# Designing a minibinder for a DUF2147 domain-containing protein

Target sequence: MKHLLLTILFLNFCTLLFSQSKADDIVGVWYSQVKEGNVQIFKTGEKYYGKLIYLKNAVDIDGKPILDVNNPDKEKRKMPLVGILLLKEITFDNQKNSWKGKLYDYDGQKGNTYDSYLTITKNGSLNIKGFWGISFFGLNRGLTLEKVDVE

Starting binder: MSEEEKEKEKEEIEEKKKEYRKYYEEKAKELRELAKDDDISEELKEMSKELADEIEKMIDKVLDEPNFGNPKPKEELSKLLRFKYYIQRKVLEN

Predicted starting complex, target first:
Amino acid sequence: MKHLLLTILFLNFCTLLFSQSKADDIVGVWYSQVKEGNVQIFKTGEKYYGKLIYLKNAVDIDGKPILDVNNPDKEKRKMPLVGILLLKEITFDNQKNSWKGKLYDYDGQKGNTYDSYLTITKNGSLNIKGFWGISFFGLNRGLTLEKVDVE
Amino acid sequence: MSEEEKEKEKEEIEEKKKEYRKYYEEKAKELRELAKDDDISEELKEMSKELADEIEKMIDKVLDEPNFGNPKPKEELSKLLRFKYYIQRKVLEN
Repeated sequence: MKHLLLTILFLNFCTLLFSQSKADDIVGVWYSQVKEGNVQIFKTGEKYYGKLIYLKNAVDIDGKPILDVNNPDKEKRKMPLVGILLLKEITFDNQKNSWKGKLYDYDGQKGNTYDSYLTITKNGSLNIKGFWGISFFGLNRGLTLEKVDVE
Repeated sequence: MSEEEKEKEKEEIEEKKKEYRKYYEEKAKELRELAKDDDISEELKEMSKELADEIEKMIDKVLDEPNFGNPKPKEELSKLLRFKYYIQRKVLEN
């Protein structure tokens, strides 16, 4: 009885430790093959954020920086796209082994911010899915990113 | 490579192709909506329509590549995106 209880307590403790380290697995630099750009995910306080840090094609045909032209704030539309926050207020859901928060779609017609759901696959890819409002079914924005080795 | 590993790799490529298609279809849709904007010149409206057509054609060329790795059609599609960003900047400057 006593040894069984200690074994159960130890297994639960190890499970909690793995869950905490797993929450930080999202941290790092992630490459989108489709958008040809890098997103840096970092932790601030208890939450995670993602910044667009690189675009392969960061200029238009005149060599001018690509701008955040769809931003709902008109004053921000003149600002370069590289440097914006794409992912905001991300938190880890230990039960689902996933992350959720907000995704700013700078590429959308109106610069919408979606609720987002993020997972890491067995191959180490980051999947980001966005949805609008209360309808989980109603959104079809998916993006797959690969971890960039920074060493 | 086992048949199981080949089938899984094929599924991953098809999922990436779906993601790629959706991304660029959205870009063409944005241009078609821009072409309806009463506050921009007829020239910019026409450029937006023509560019949307070209993006849609180029998507198919990119996705027909067997291993999804040929850089040349992807580079052509990237040129079309830079042109889209140019149009959007010109609209913003008005």

All structures and binding effects here are predictions from modelled interfaces, not measurements.

## The binder's helices and the target's Asp60 loop

Problem: Does predicted binding survive L34I and F83E intact?

Solution: No, it weakens greatly. The binder's Phe83 packs against target Ile61, while its Leu34 has no steady target contact. The candidate cannot be placed reliably, so neither mutation can be singled out. The starting binder remains the parent sequence, the best so far, on which each candidate is built.

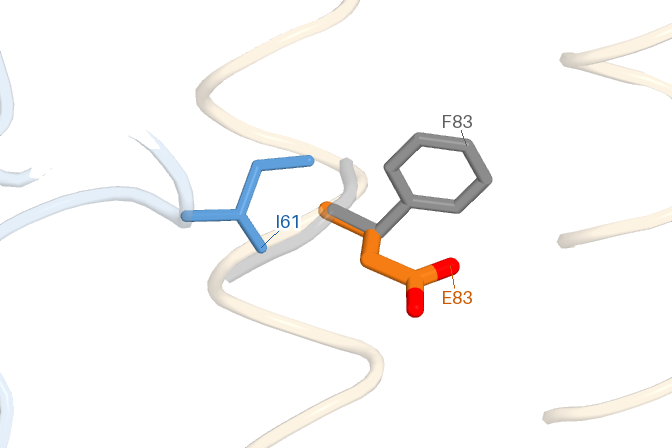
F83E near target Ile61, overlaid on the earlier pose, with the old side chain gray, the new one orange and target residues blue. Only one of the repeated predictions is pictured each time, with dashes for its possible hydrogen bonds; the text goes by what most predictions agree on, which may be fewer bonds.

Problem: What is your best estimate of how K16R and R89S affect binding?

Solution: They weaken it, by this estimate, leaving no dependable pose. The binder's Lys16 only grazes target Gln33, but its Arg89 forms salt bridges with target Asp60 and Asp62 and packs against Lys64. Short, neutral serine cannot pair charges, a plausible cause of the decline.

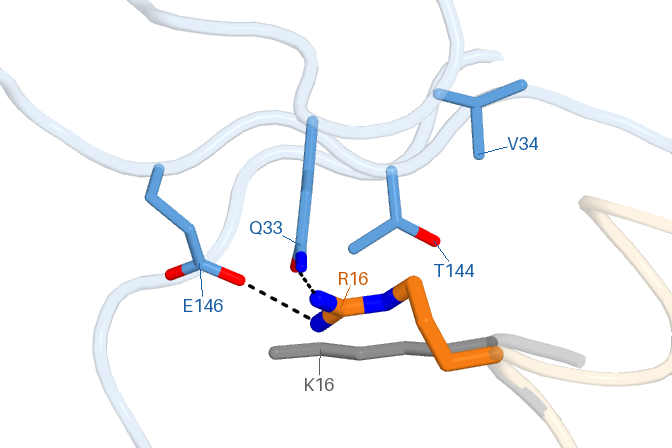
K16R with target Gln33, Val34, Thr144 and Glu146.

Problem: Are E19N and R89Y a gain-of-affinity pair?

Solution: No, predicted affinity falls sharply, and the pose becomes uncertain. The binder's Glu19 packs against target Leu143 and Thr144 and hydrogen-bonds to the latter's backbone. Asparagine may be too short for this, and tyrosine lacks Arg89's charge. Either loss could matter.

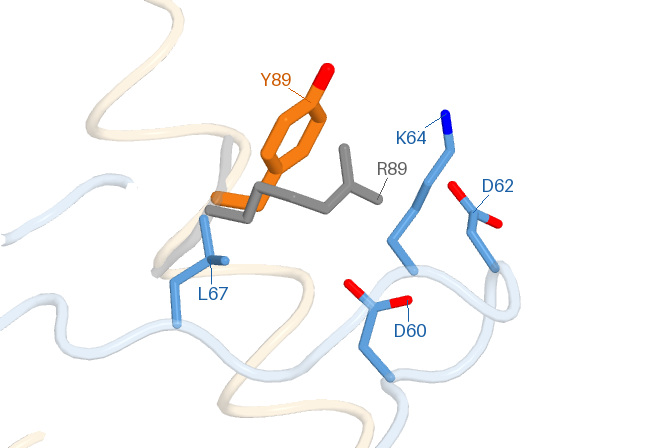
R89Y overlaid on the earlier pose, with target Asp60, Asp62, Lys64 and Leu67.

## Binder position 23 and target Asp107

Problem: Does modelled binding survive Y23H, R82Q and L92F intact?

Solution: No, it weakens. In the parent sequence, Tyr23 lies against target Val34, Lys35 and Asp107, hydrogen-bonding to the last. Binder Arg82 rests on target Asn57 and Asp60, and binder Leu92 on target Arg77. With all these sites altered and no reliable pose, the cause is unresolved.

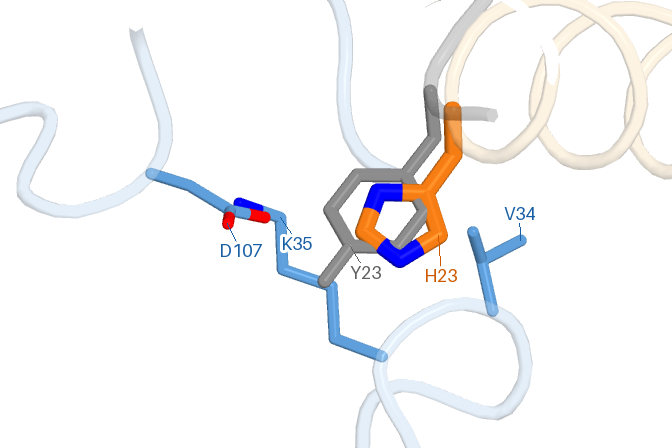
Y23H with target Val34, Lys35 and Asp107.

Problem: Would you estimate that Y23F and K74L strengthen, weaken or preserve binding?

Solution: They strengthen it, by this estimate, and this candidate becomes the parent sequence. Phe23 keeps the packing on target Val34 and Lys35 but loses Asp107, as does binder Lys27's backbone hydrogen bond. On helix 3, Leu74 gives up lysine's faint contact with target Gln33, which now hydrogen-bonds to binder Tyr20. That bond may help, but neither mutation is isolated.

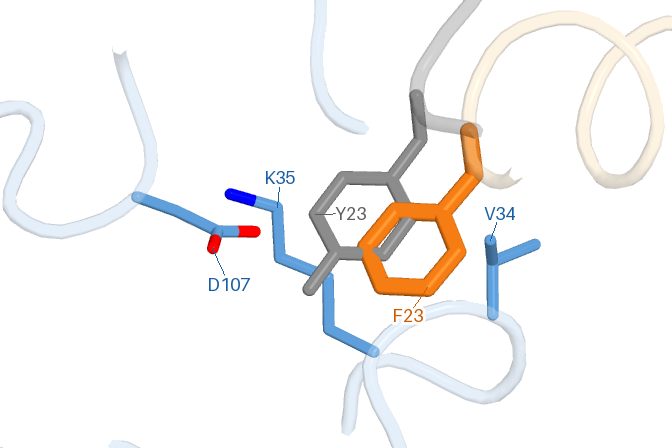
Y23F with target Val34, Lys35 and Asp107.

Problem: Do F23Y, E75K and F83L together bring a gain of affinity?

Solution: No, they reduce predicted affinity. Tyr23 recovers its hydrogen bond to target Asp107, Leu83 packs against target Ile61 as phenylalanine does, and binder position 75 has no steady contact with either charge. These contacts do not explain the loss, and the parent sequence stands.

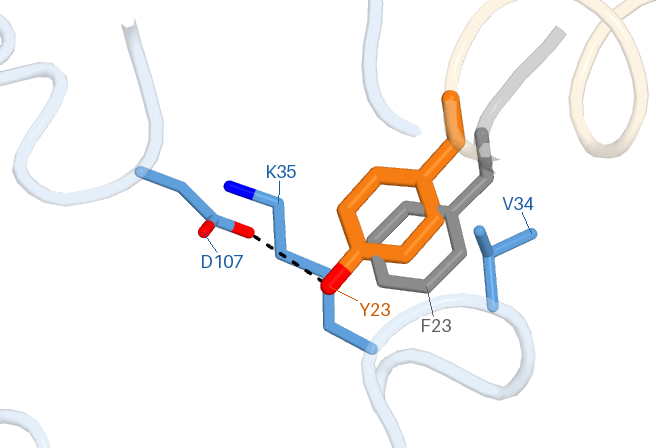
F23Y with target Val34, Lys35 and Asp107.

## Aromatic side chains along helices 1 and 3

Problem: Does predicted binding come through K29Q and Y85E intact?

Solution: No, it weakens greatly, and no trustworthy pose emerges. Binder Lys29 merely brushes target Gln109, whereas binder Tyr85 packs against target Asp60 and Ile66. Glutamate removes the ring and brings negative charge toward an aspartate, making Y85E the likelier cause.

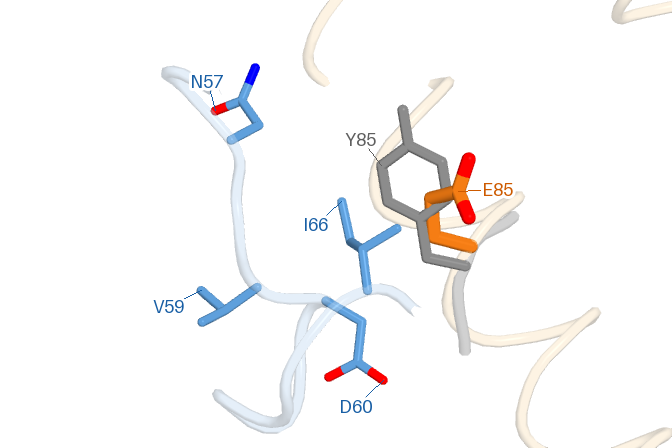
Y85E with target Asn57, Val59, Asp60 and Ile66.

Problem: Could you estimate what Y20M, E30N and Q88F do to binding?

Solution: They weaken it, by this estimate. Asn30 relieves a like-charge pairing with target Asp107 and hydrogen-bonds to the backbone of Asp107, Gly108 and Gln109. Phe88 packs against target Val69, as glutamine does. Met20 keeps target Val34 but loses tyrosine's hydrogen bond to Gln33. Extra hydrogen bonds evidently do not guarantee a better design.

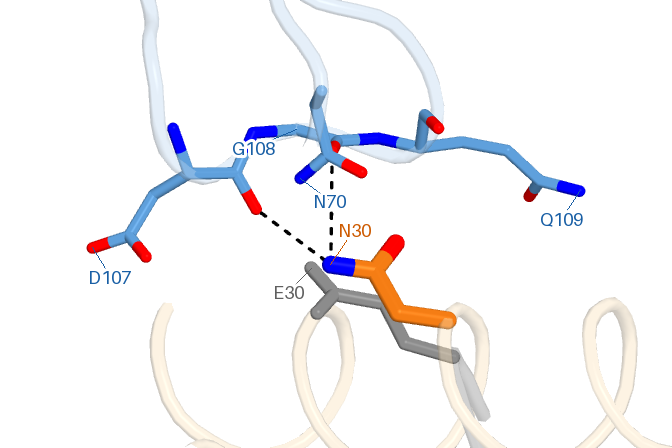
E30N with target Asn70, Asp107, Gly108 and Gln109.

Problem: Are E26Q, Y85P and Y86F a gain-of-affinity combination?

Solution: No, computed affinity drops steeply, with no reliable placement. Glutamine cannot keep binder Glu26's salt bridge to target Arg141, and Phe86 removes a hydroxyl beside target Asp60, Ile61 and Asp62. Proline replaces Tyr85's packing ring and lacks a backbone hydrogen-bond donor, so it probably distorts helix 3 too.

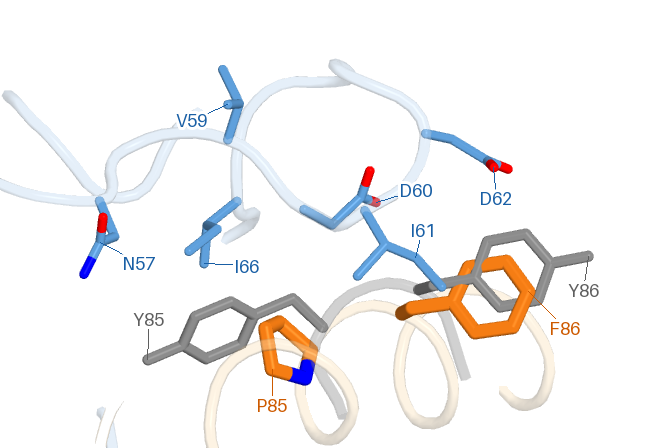
Y86F and Y85P with target Asn57, Val59, Asp60, Ile61, Asp62 and Ile66.

Problem: Does modelled binding survive F23Y and F83E intact?

Solution: Yes, and it improves, so both mutations enter the parent sequence. Tyr23 regains its hydrogen bond to target Asp107 while still packing against Val34 and Lys35. Glu83 rests on target Ile61, presumably through its methylene groups, so no ring is required there. Each mutation also appears in an earlier, poorer candidate, suggesting that the accompanying changes matter.

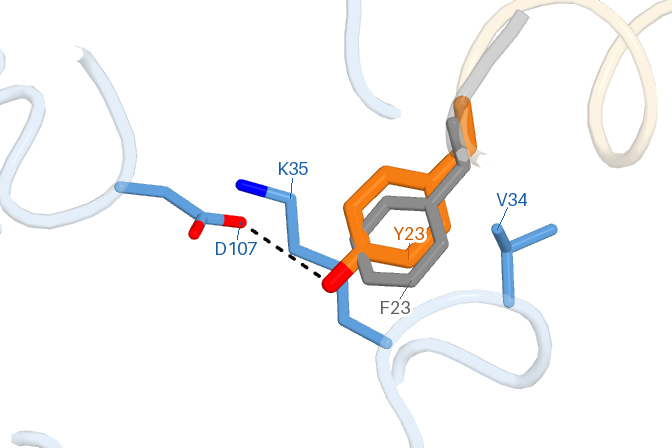
F23Y with target Val34, Lys35 and Asp107.

Problem: By your estimate, do K16L, P66D and Y86F strengthen, weaken or preserve binding?

Solution: They weaken it greatly, by this estimate. Leu16 only skims target Gln33 and Val34, and binder loop position 66 has no steady contact before or after. Phe86 keeps tyrosine's packing on target Asp60, Ile61 and Asp62, while binder Tyr20 loses its hydrogen bond to Gln33. Such modest changes hardly explain the drop, though removing proline may loosen the binder's loop.

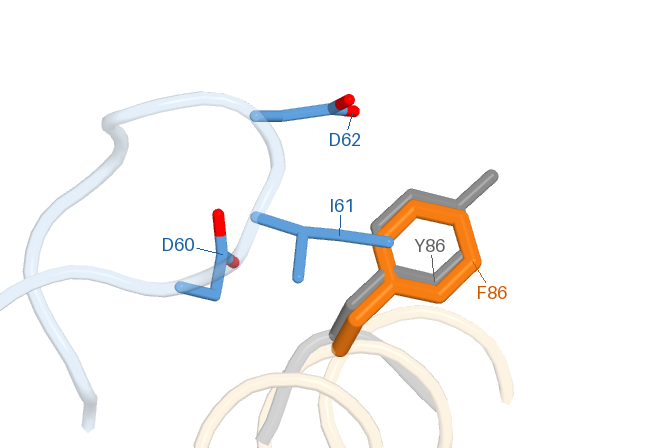
Y86F with target Asp60, Ile61 and Asp62.

## Helix 3 and the loop leading into it

Problem: Do N70E and L74K bring a gain of affinity?

Solution: No, predicted affinity is much lower. Binder loop position 70 makes no steady contact as either residue. Lys74 grazes target Gln33, and binder Tyr20's hydrogen bond to it disappears, although binder Glu12 and Glu19 gain hydrogen bonds elsewhere. The contacts give no clear explanation.

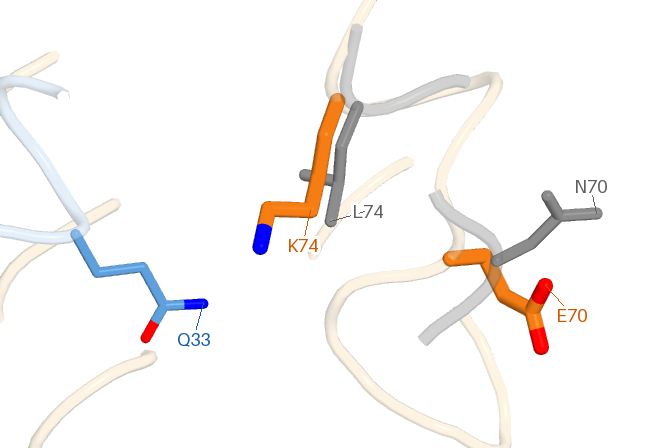
N70E and L74K with target Gln33.

Problem: Does predicted binding survive Y85F and R89E intact?

Solution: No, it weakens greatly, leaving the pose uncertain. Phenylalanine retains the ring that binder Tyr85 sets against target Ile66. Glutamate, however, reverses the charge of binder Arg89, which pairs with target Asp60 and Asp62 and lies against Lys64 and Leu67. Repulsion is the likelier explanation.

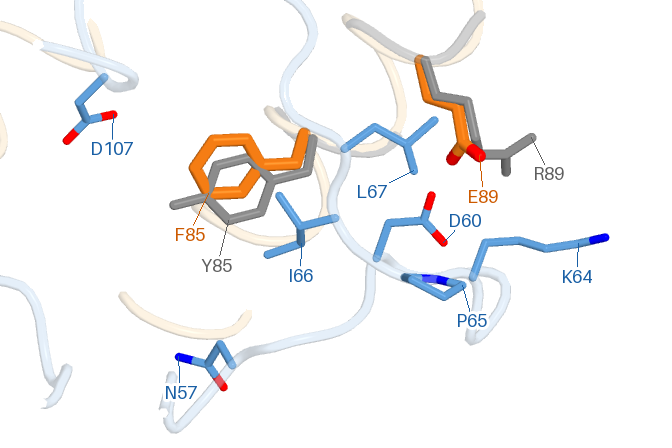
R89E and Y85F overlaid on the earlier pose, with target residues including Asp60, Lys64, Ile66 and Leu67.

Problem: What is your best estimate of binding after K16E, L74K and Y86K?

Solution: It strengthens, by this estimate, and all three mutations enter the parent sequence. Lys86 keeps tyrosine's packing on target Asp60, Ile61 and Asp62 and adds a salt bridge to Asp62. Binder Glu16 and Lys74 make no steady contact. The pose shifts: binder Glu19 now pairs with target Arg141, while binder Tyr20 leaves Gln33 and Val34. Positive charge at the acidic loop plausibly helps, though Y86K is not tested alone. Tyr20's hydrogen bond appears dispensable.

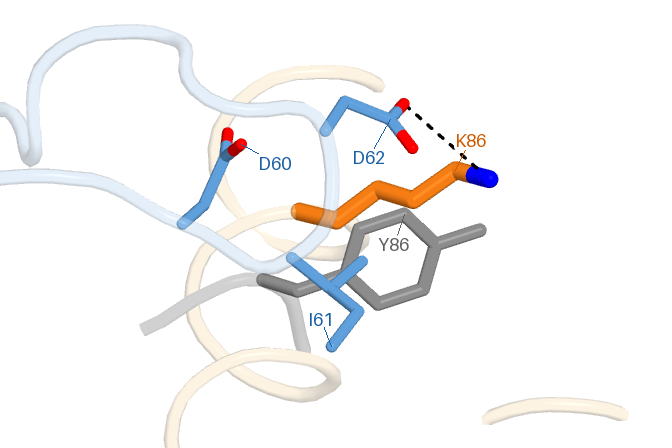
Y86K with target Asp60, Ile61 and Asp62.

Problem: Are Y23F, E26R and R89E a gain-of-affinity combination?

Solution: No, predicted affinity falls sharply, with no dependable pose. Phe23 cannot hydrogen-bond to target Asp107, though an earlier parent sequence tolerates that. Binder Glu26 has only glancing contacts with target Gln109, Ile134 and Ser135. Glu89 again replaces a partner of target Asp60 and Asp62 with a like charge, making it the main suspect.

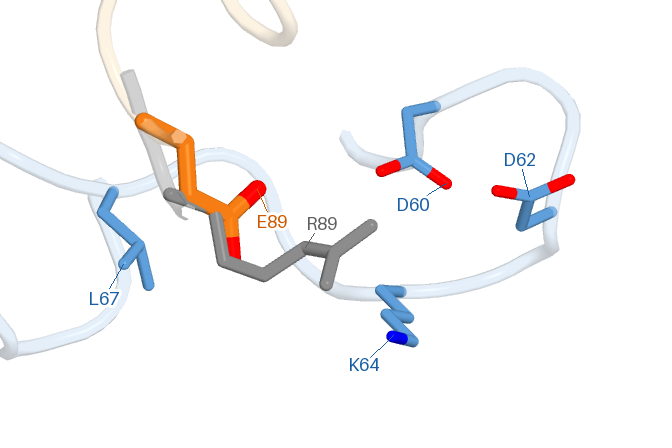
R89E with target Asp60, Asp62, Lys64 and Leu67.

Problem: Does modelled binding survive P73L and K79L intact?

Solution: Yes, intact and about the same. Binder position 73 has no steady contact either way. Leu79 touches target Ile61 more lightly than lysine does, while binder Leu92 gains packing on target Lys78. Neither mutation is carried forward.

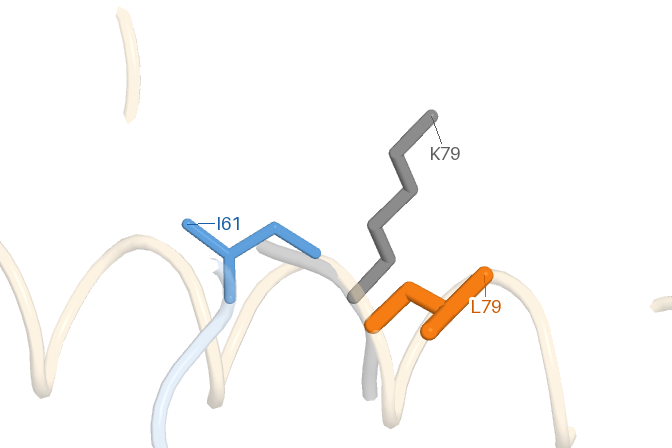
K79L with target Ile61.

## The whole interface

The best design overall: MSEEEKEKEKEEIEEEKKEYRKYYEEKAKELRELAKDDDISEELKEMSKELADEIEKMIDKVLDEPNFGNPKPKEELSKLLREKYKIQRKVLEN

It differs from the start by K16E, F83E and Y86K, and its predicted binding is far better, with a confidently modelled interface.

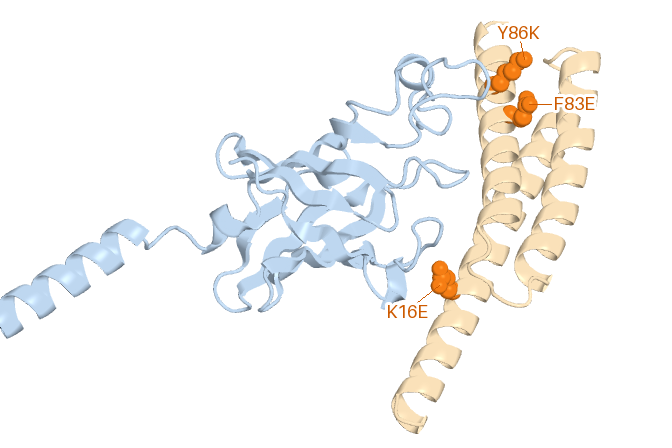
The final complex, with the target pale blue, the binder pale orange and side chains that differ from the start as orange spheres.

The predictions favor positive side chains on helix 3 facing target Asp60 and Asp62: Arg89 above all, joined by Lys86. Around them, binder Tyr85 covers target Ile66, and Lys79, Arg82 and Glu83 pack against Ile61, a role that long charged side chains can fill. Binder Gln88 and Leu92 extend the packing to target Val69 and Arg77.

On helix 1, the favored design offers target Asp107 a hydrogen-bond donor at Tyr23, where phenylalanine can also serve, and a positive charge at Lys27. Binder Glu19 pairs with target Arg141, and Glu30 rests on Gln109.

Although every candidate combines mutations, the predictions argue against replacing Arg89, putting glutamate or proline at position 85, and using phenylalanine at 86. They also advise care with binder loop residues Pro66 and Asn70, which make no steady target contact yet are changed in candidates that fare much worse.